Student: The target is NusB, a transcription antitermination protein from Piscirickettsiaceae. Its sequence: MNLSDFKPGEGTEVPEEEKSVSVRTQTRRVALQALYQWQVNHSETVDIIKQFSEEGRLVDTDVALFQEIVNEVANHAADLDELYAPFLDRAVARIDPVEKNIMRMGVFELQNKLEIPYRVVINESVELAKRFGAEDSHKYINGILDKAAEGLRSLEKTQTD

The starting minibinder: MSEEELKKLAIAALRFYTWLVKTGSTDDKLWIELMKVLEFIIKKTKDKQLKKEAERILKNSKKALEEIKAKAAQ

Folding the sequences together gives this model.
């Protein structure tokens, strides 16, 4: 197949048709809770994932995505912090753990989930901040992730011309 | 091929990659063709940003192909 002639049947660009919380959104909510426990309790992610599964907290989630987010963010937290830190108005150490993990999850997906539109990643991160973060932190996170996306998703931004 | 043409090809590759993921494609041939195009772009482009982004798509594509082959062996 000649890729330059490929015209994807992108009629499948139907947004999530679910009228309630999507599986993806629920997965990210539960992953943030797991990452908070990891950071506060210094627990192994393997044990946290097992606990969440046994407690039935992974029902209605994409379990493979949950495990990937939790493991990748925990194992690469410092590297992920470097992706958003240049856009902060303060040192990473002064960012509250909840907002820090939201931004880590966001840049992880911007970097690695290239099939997911960057605006979706940012909107989901903002929704996490509205639900779990400090008052108005969602505006701060939106601005930071938008700037991070300029570098992480420049090719995607070009295709919207 | 010009840098502008290489960028357009990379956009097409990203769209094809996205379609393969969304449809859950297990067709090795399609993934291999995508990787050949990405390798060509990476080799030819002088744009460091384009090279980096193409390399990420290629890395994800290699992982996808490996997972397909691993599941087929079960």

Where do they meet?

Tutor: Binder helices 1 and 3 face the target's helical stretch from G151 to Q159, along with Q111, N112 and the loop residues L114 and E115. Every structure and outcome here is a computer prediction, with nothing measured in a lab.

Student: Take K59→R/N60→V in helix 3. K59 has no steady contact, and N60 hydrogen-bonds to the target's N112 backbone. Say whether this raises predicted binding.

Tutor: It doesn't; binding is about flat, so we keep the start. R59 grazes the target's Q111 and N112, while V60 rests against N112 and L114. New nonpolar contact may just offset lost hydrogen bonds.

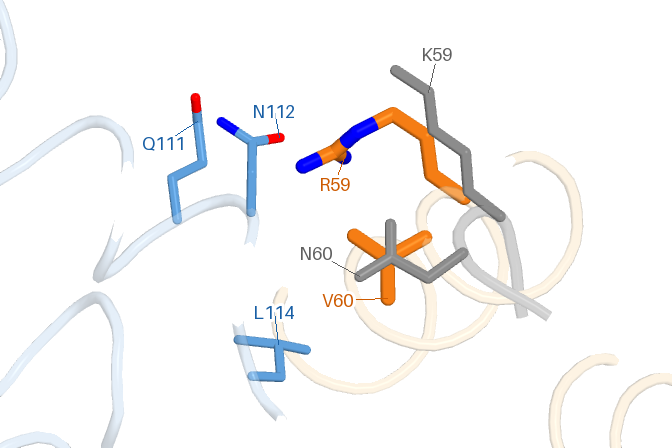
N60→V/K59→R near target Q111, N112 and L114, with old side chains gray, new ones orange and target residues blue. The close-ups each come from a single predicted structure, whose polar contacts are dashed; a bond that most other predictions lack is treated as absent in the text.

Student: Next is E53→D/K59→R. E53 lies along the target's R153, S154 and L155, hydrogen-bonding to the last two. Improvement or regression?

Tutor: A predicted improvement, and this becomes the working design. The shorter D53 touches only L155, and R59 hydrogen-bonds to the target's N112. Either mutation could be responsible.

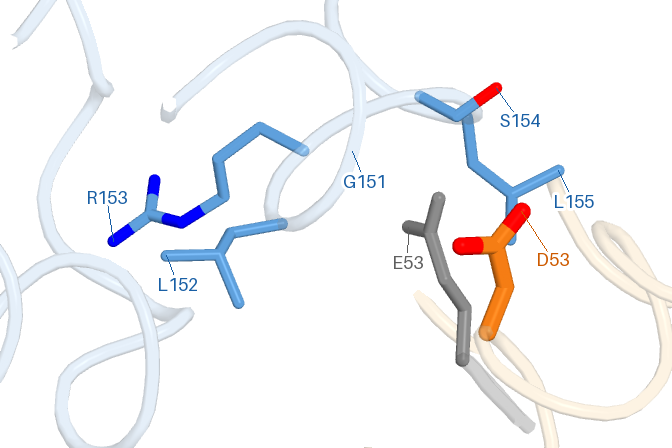
E53→D beside target G151 through L155.

Student: In helix 1, R15 now only brushes the target's F6 and Q159. Does R15→N improve complementarity?

Tutor: Yes, predicted binding improves, and we keep it. N15 only brushes Q159 too, so contacts don't explain the gain. A small, neutral amide may suit that glutamine better.

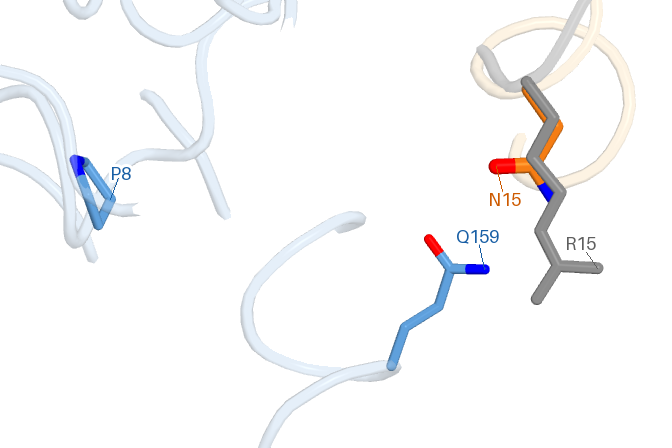
R15→N with target P8 and Q159.

Student: Binder A10 touches target L155, Y17 touches target L114, and E67 has no steady partner. Judge A10→L/Y17→F/E67→K: does binding drop?

Tutor: Yes, it drops sharply in the prediction. L10 and F17 keep those contacts, F17 adds E115, and K67 forms a salt bridge with target E68. But binder K7, L14 and Q49 lose contacts along the target's last helix. Leucine may crowd that spot, though no mutation is isolated.

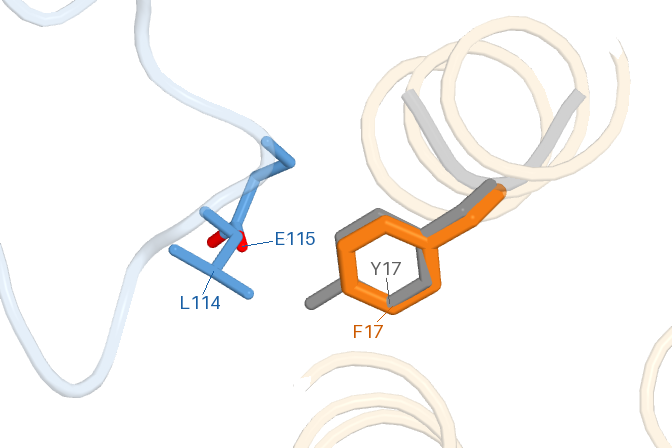
Y17→F near target L114 and E115, with the old binder laid onto the new pose.

Student: T18 in helix 1 sits against the target's E115. Say whether T18→I raises binding.

Tutor: It does in the model, and I18 joins the working design. It touches the same residue, perhaps covering the nonpolar stem of the glutamate better than threonine can.

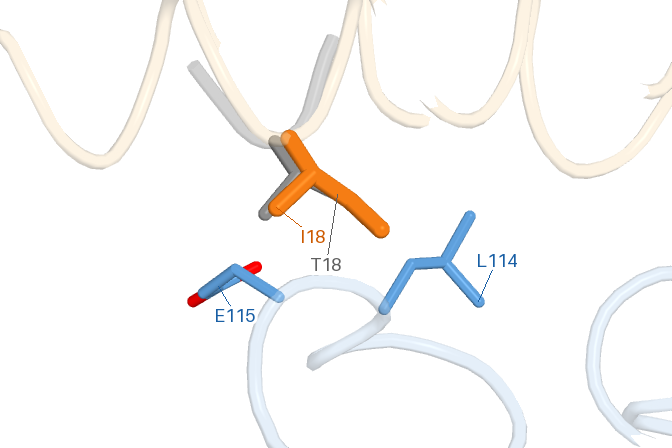
T18→I beside target L114 and E115.

Student: Now L50→F/D53→N/N60→R. L50 skims target L155 and D53 rests on it. N60 touches target N112 and L114 and hydrogen-bonds to the Q111 backbone. Better or worse?

Tutor: A large predicted regression. F50 meets L155, N53 hydrogen-bonds to S154, and R60 to the N112 backbone. However, R60 brings positive charge near target K113, and binder R56 leaves L114. Repulsion is one plausible cause among the three changes.

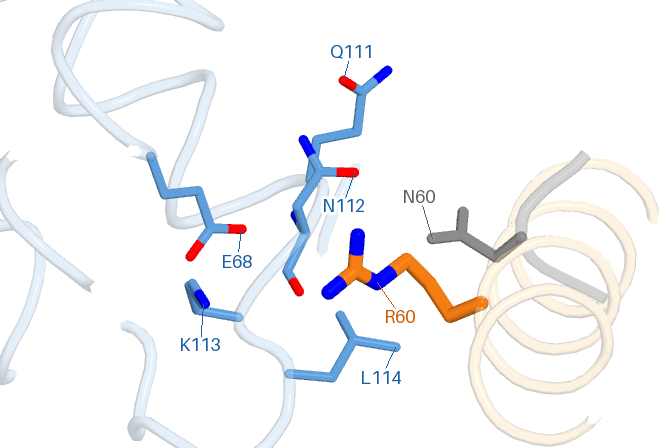
N60→R among target E68 and Q111 through L114.

Student: In the working design, N15 now hydrogen-bonds to target Q159, and D53 touches L155. Does N15→K/D53→E improve the fit?

Tutor: No, predicted binding worsens greatly. K15 only grazes Q159, E53 still touches L155, and binder R56 loses target L114. Either longer side chain might be unsettling the interface.

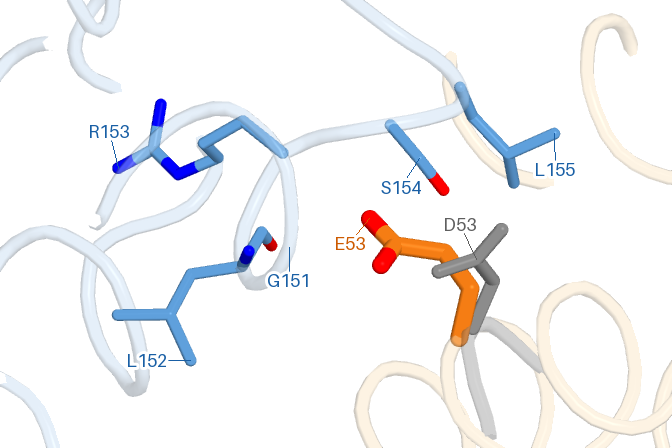
D53→E near target G151 through L155, with the old binder laid onto the new pose.

Student: Binder K7 leans on target L155, V21 on E115, and N60 on Q111, N112 and L114. Judge K7→T/V21→T/N60→D: does binding fall?

Tutor: Yes, steeply, in the prediction. The model cannot place this binder reliably, so there are no new contacts to read. Shortening one contact residue and making two more polar may remove too much.

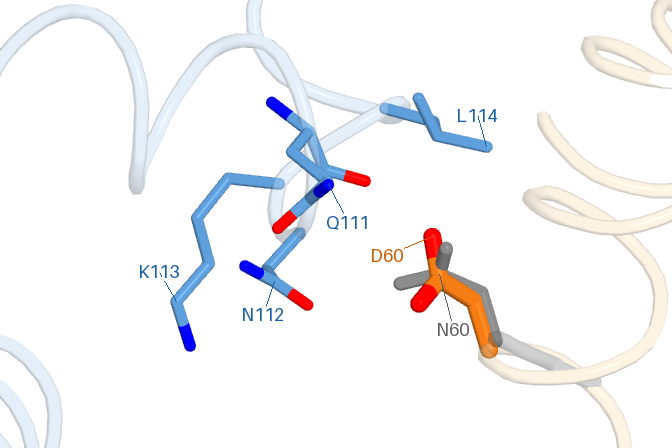
N60→D near target Q111 through L114, with the variant laid onto the earlier pose.

Student: I57 in helix 3 sits against the target's L114. Say whether I57→L strengthens binding.

Tutor: It doesn't; predicted binding is about level, and I57 stays. Leucine also meets L114, so a similar branched, hydrophobic side chain seems able to do the job.

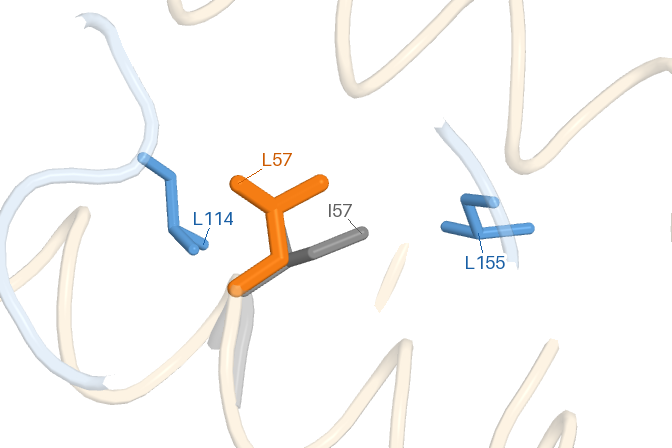
I57→L beside target L114 and L155.

Student: Consider K22→D/L50→F/I57→M. K22 skims target E115, L50 skims L155, and I57 contacts L114. Is that an improvement or a regression?

Tutor: A severe predicted regression, with no trustworthy placement of the binder. D22 might repel E115, or either hydrophobic replacement might fit poorly.

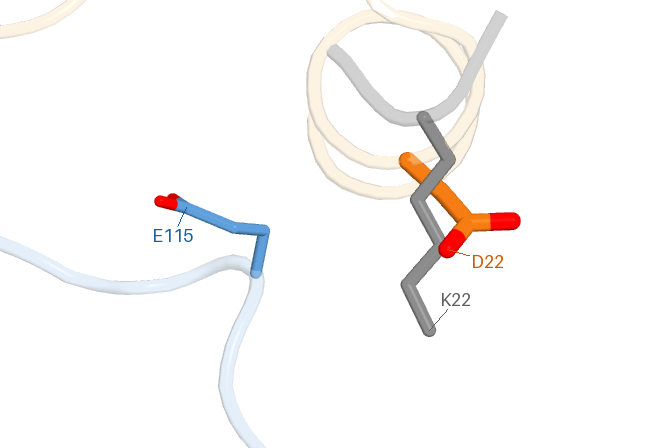
K22→D near target E115, with the variant laid onto the earlier pose.

Student: Does I57→M alone improve complementarity where isoleucine meets target L114?

Tutor: No, predicted binding is far worse. M57 still touches L114, so the contacts offer no explanation. Since leucine is tolerated, the spot probably prefers a compact, branched shape to a long, flexible one.

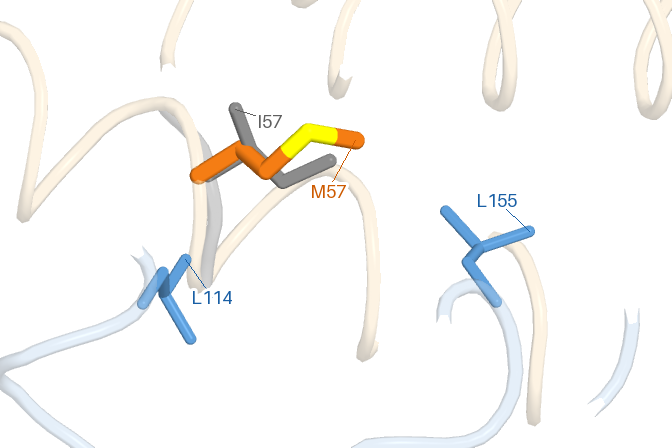
I57→M beside target L114 and L155.

Student: Binder K7 and D53 both touch target L155, while K62 has no steady contact. Judge K7→Q/D53→E/K62→I: does binding drop?

Tutor: Yes, the predicted drop is large. Q7 only skims L155 and T158, E53 adds a hydrogen bond to S154, and I62 has no partner. Both returns to E53 fare badly, which hints that aspartate fits better, though neither comes alone.

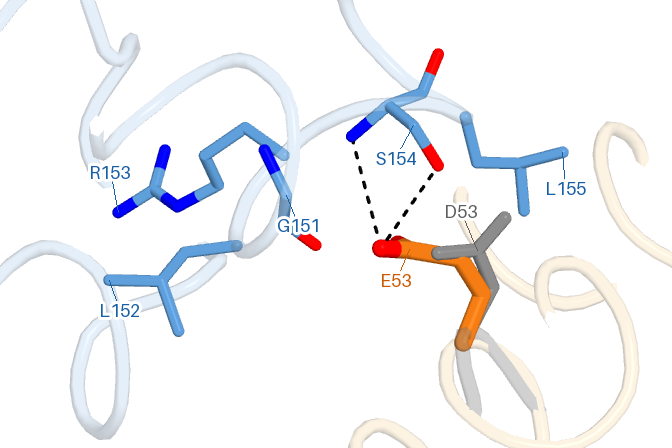
D53→E near target G151 through L155, with the old binder laid onto the new pose.

Student: Next, R56→Q/N60→V/L65→H. R56 touches target Q111, L114 and L152, hydrogen-bonding to the L152 backbone. N60 meets Q111, N112 and L114, and L65 has no steady contact. Say whether binding rises.

Tutor: It does in the prediction, and all three enter the working design. Q56 hydrogen-bonds to the backbones of both Q111 and L152, V60 rests against N112 and L114, and H65 has no partner. Glutamine may bridge the two target segments neatly, but credit can't be assigned, and the earlier design with V60 was flat.

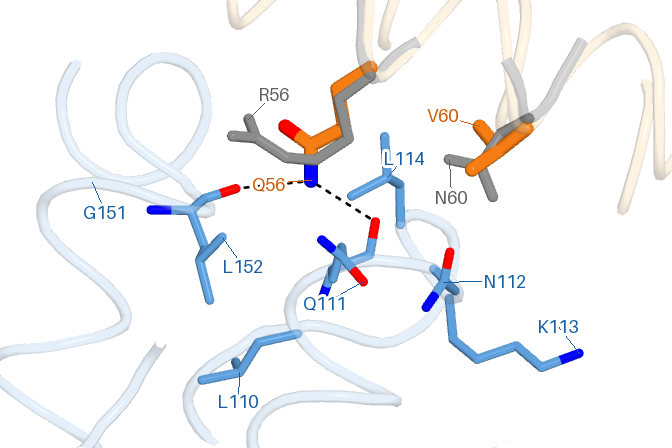
R56→Q/N60→V near target L110 through L114, G151 and L152.

Student: Y17 in helix 1 lies against target L114 and hydrogen-bonds to E115. Is Y17→K an improvement or a regression?

Tutor: A predicted regression. K17 forms a salt bridge with E115, but it no longer touches L114, and neither do binder Q56 and V60. Covering that leucine appears to matter more than the charge pair.

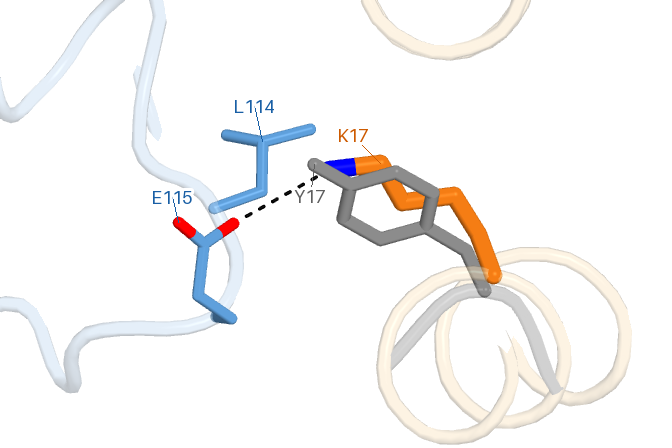
Y17→K beside target L114 and E115.

Student: L50 in helix 3 only skims the target's L155. Does L50→A improve the fit?

Tutor: No, predicted binding is essentially unchanged, and L50 stays. Alanine makes no steady contact, suggesting the leucine contributes little.

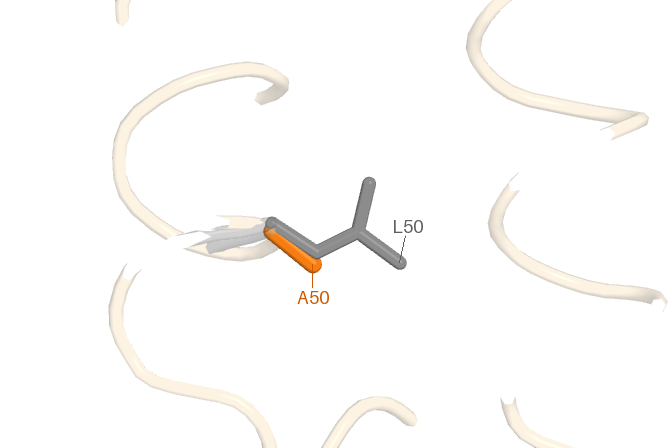
L50→A, with the old binder laid onto the new pose and no target residue close enough to draw.

Student: E55, in the same helix, has no steady target contact. Judge E55→K: does binding drop?

Tutor: No, it holds about steady in the model, and we keep E55. Lysine finds no partner either, which probably explains why reversing the charge matters so little.

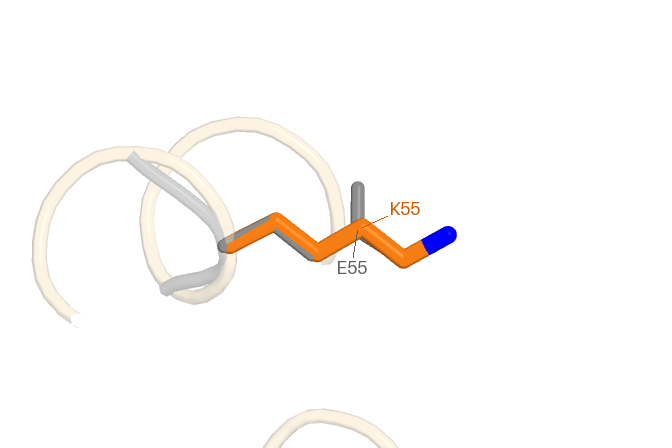
E55→K, with no target residue close enough to draw.

Student: L14 in helix 1 rests on the target's L114. Say whether L14→M raises binding.

Tutor: It doesn't; predicted binding is about flat, so L14 stays. M14 meets target L155 and E156 instead, binder I18 picks up L114, and Y17 loses its hydrogen bond to E115. The gains and losses seem to cancel.

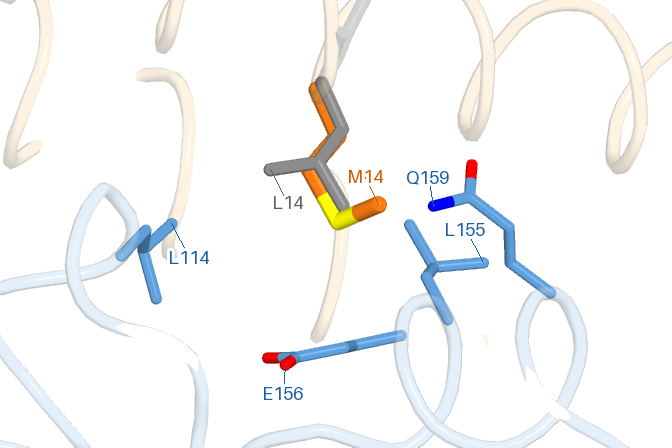
L14→M among target L114, L155, E156 and Q159.

Student: Which design is best overall?

Tutor: The one carrying R15→N/T18→I/E53→D/R56→Q/K59→R/N60→V/L65→H. It is predicted to bind far better than the start, with a confidently modelled interface.

Its sequence: MSEEELKKLAIAALNFYIWLVKTGSTDDKLWIELMKVLEFIIKKTKDKQLKKDAEQILRVSKKAHEEIKAKAAQ

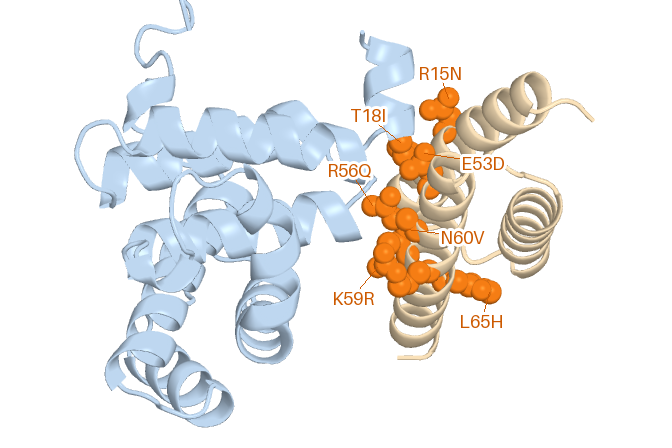
The final complex, with the target pale blue, the binder pale orange and side chains that differ from the start as orange spheres.

Student: So what does this target want from a binder?

Tutor: The predictions favor nonpolar cover for two target leucines. Binder L14, Y17, I57 and V60 surround L114, while K7, A10, I11 and D53 meet L155. Position 57 does best with a branched hydrophobe, tyrosine beats lysine at 17, and isoleucine beats threonine at 18, against target E115.

Around that core, they favor modest polar side chains: N15 toward target Q159, and Q49 and Q56 toward the target's backbone. R59 reaches target N112, and K63 pairs with target E68. Support for D53, Q56, R59 and V60 comes only from combined mutations.

The predictions argue against methionine at 57 and against trading contact with L114 for a salt bridge. Less certainly, they disfavor charge at 60, a longer side chain at 53 and replacing K7.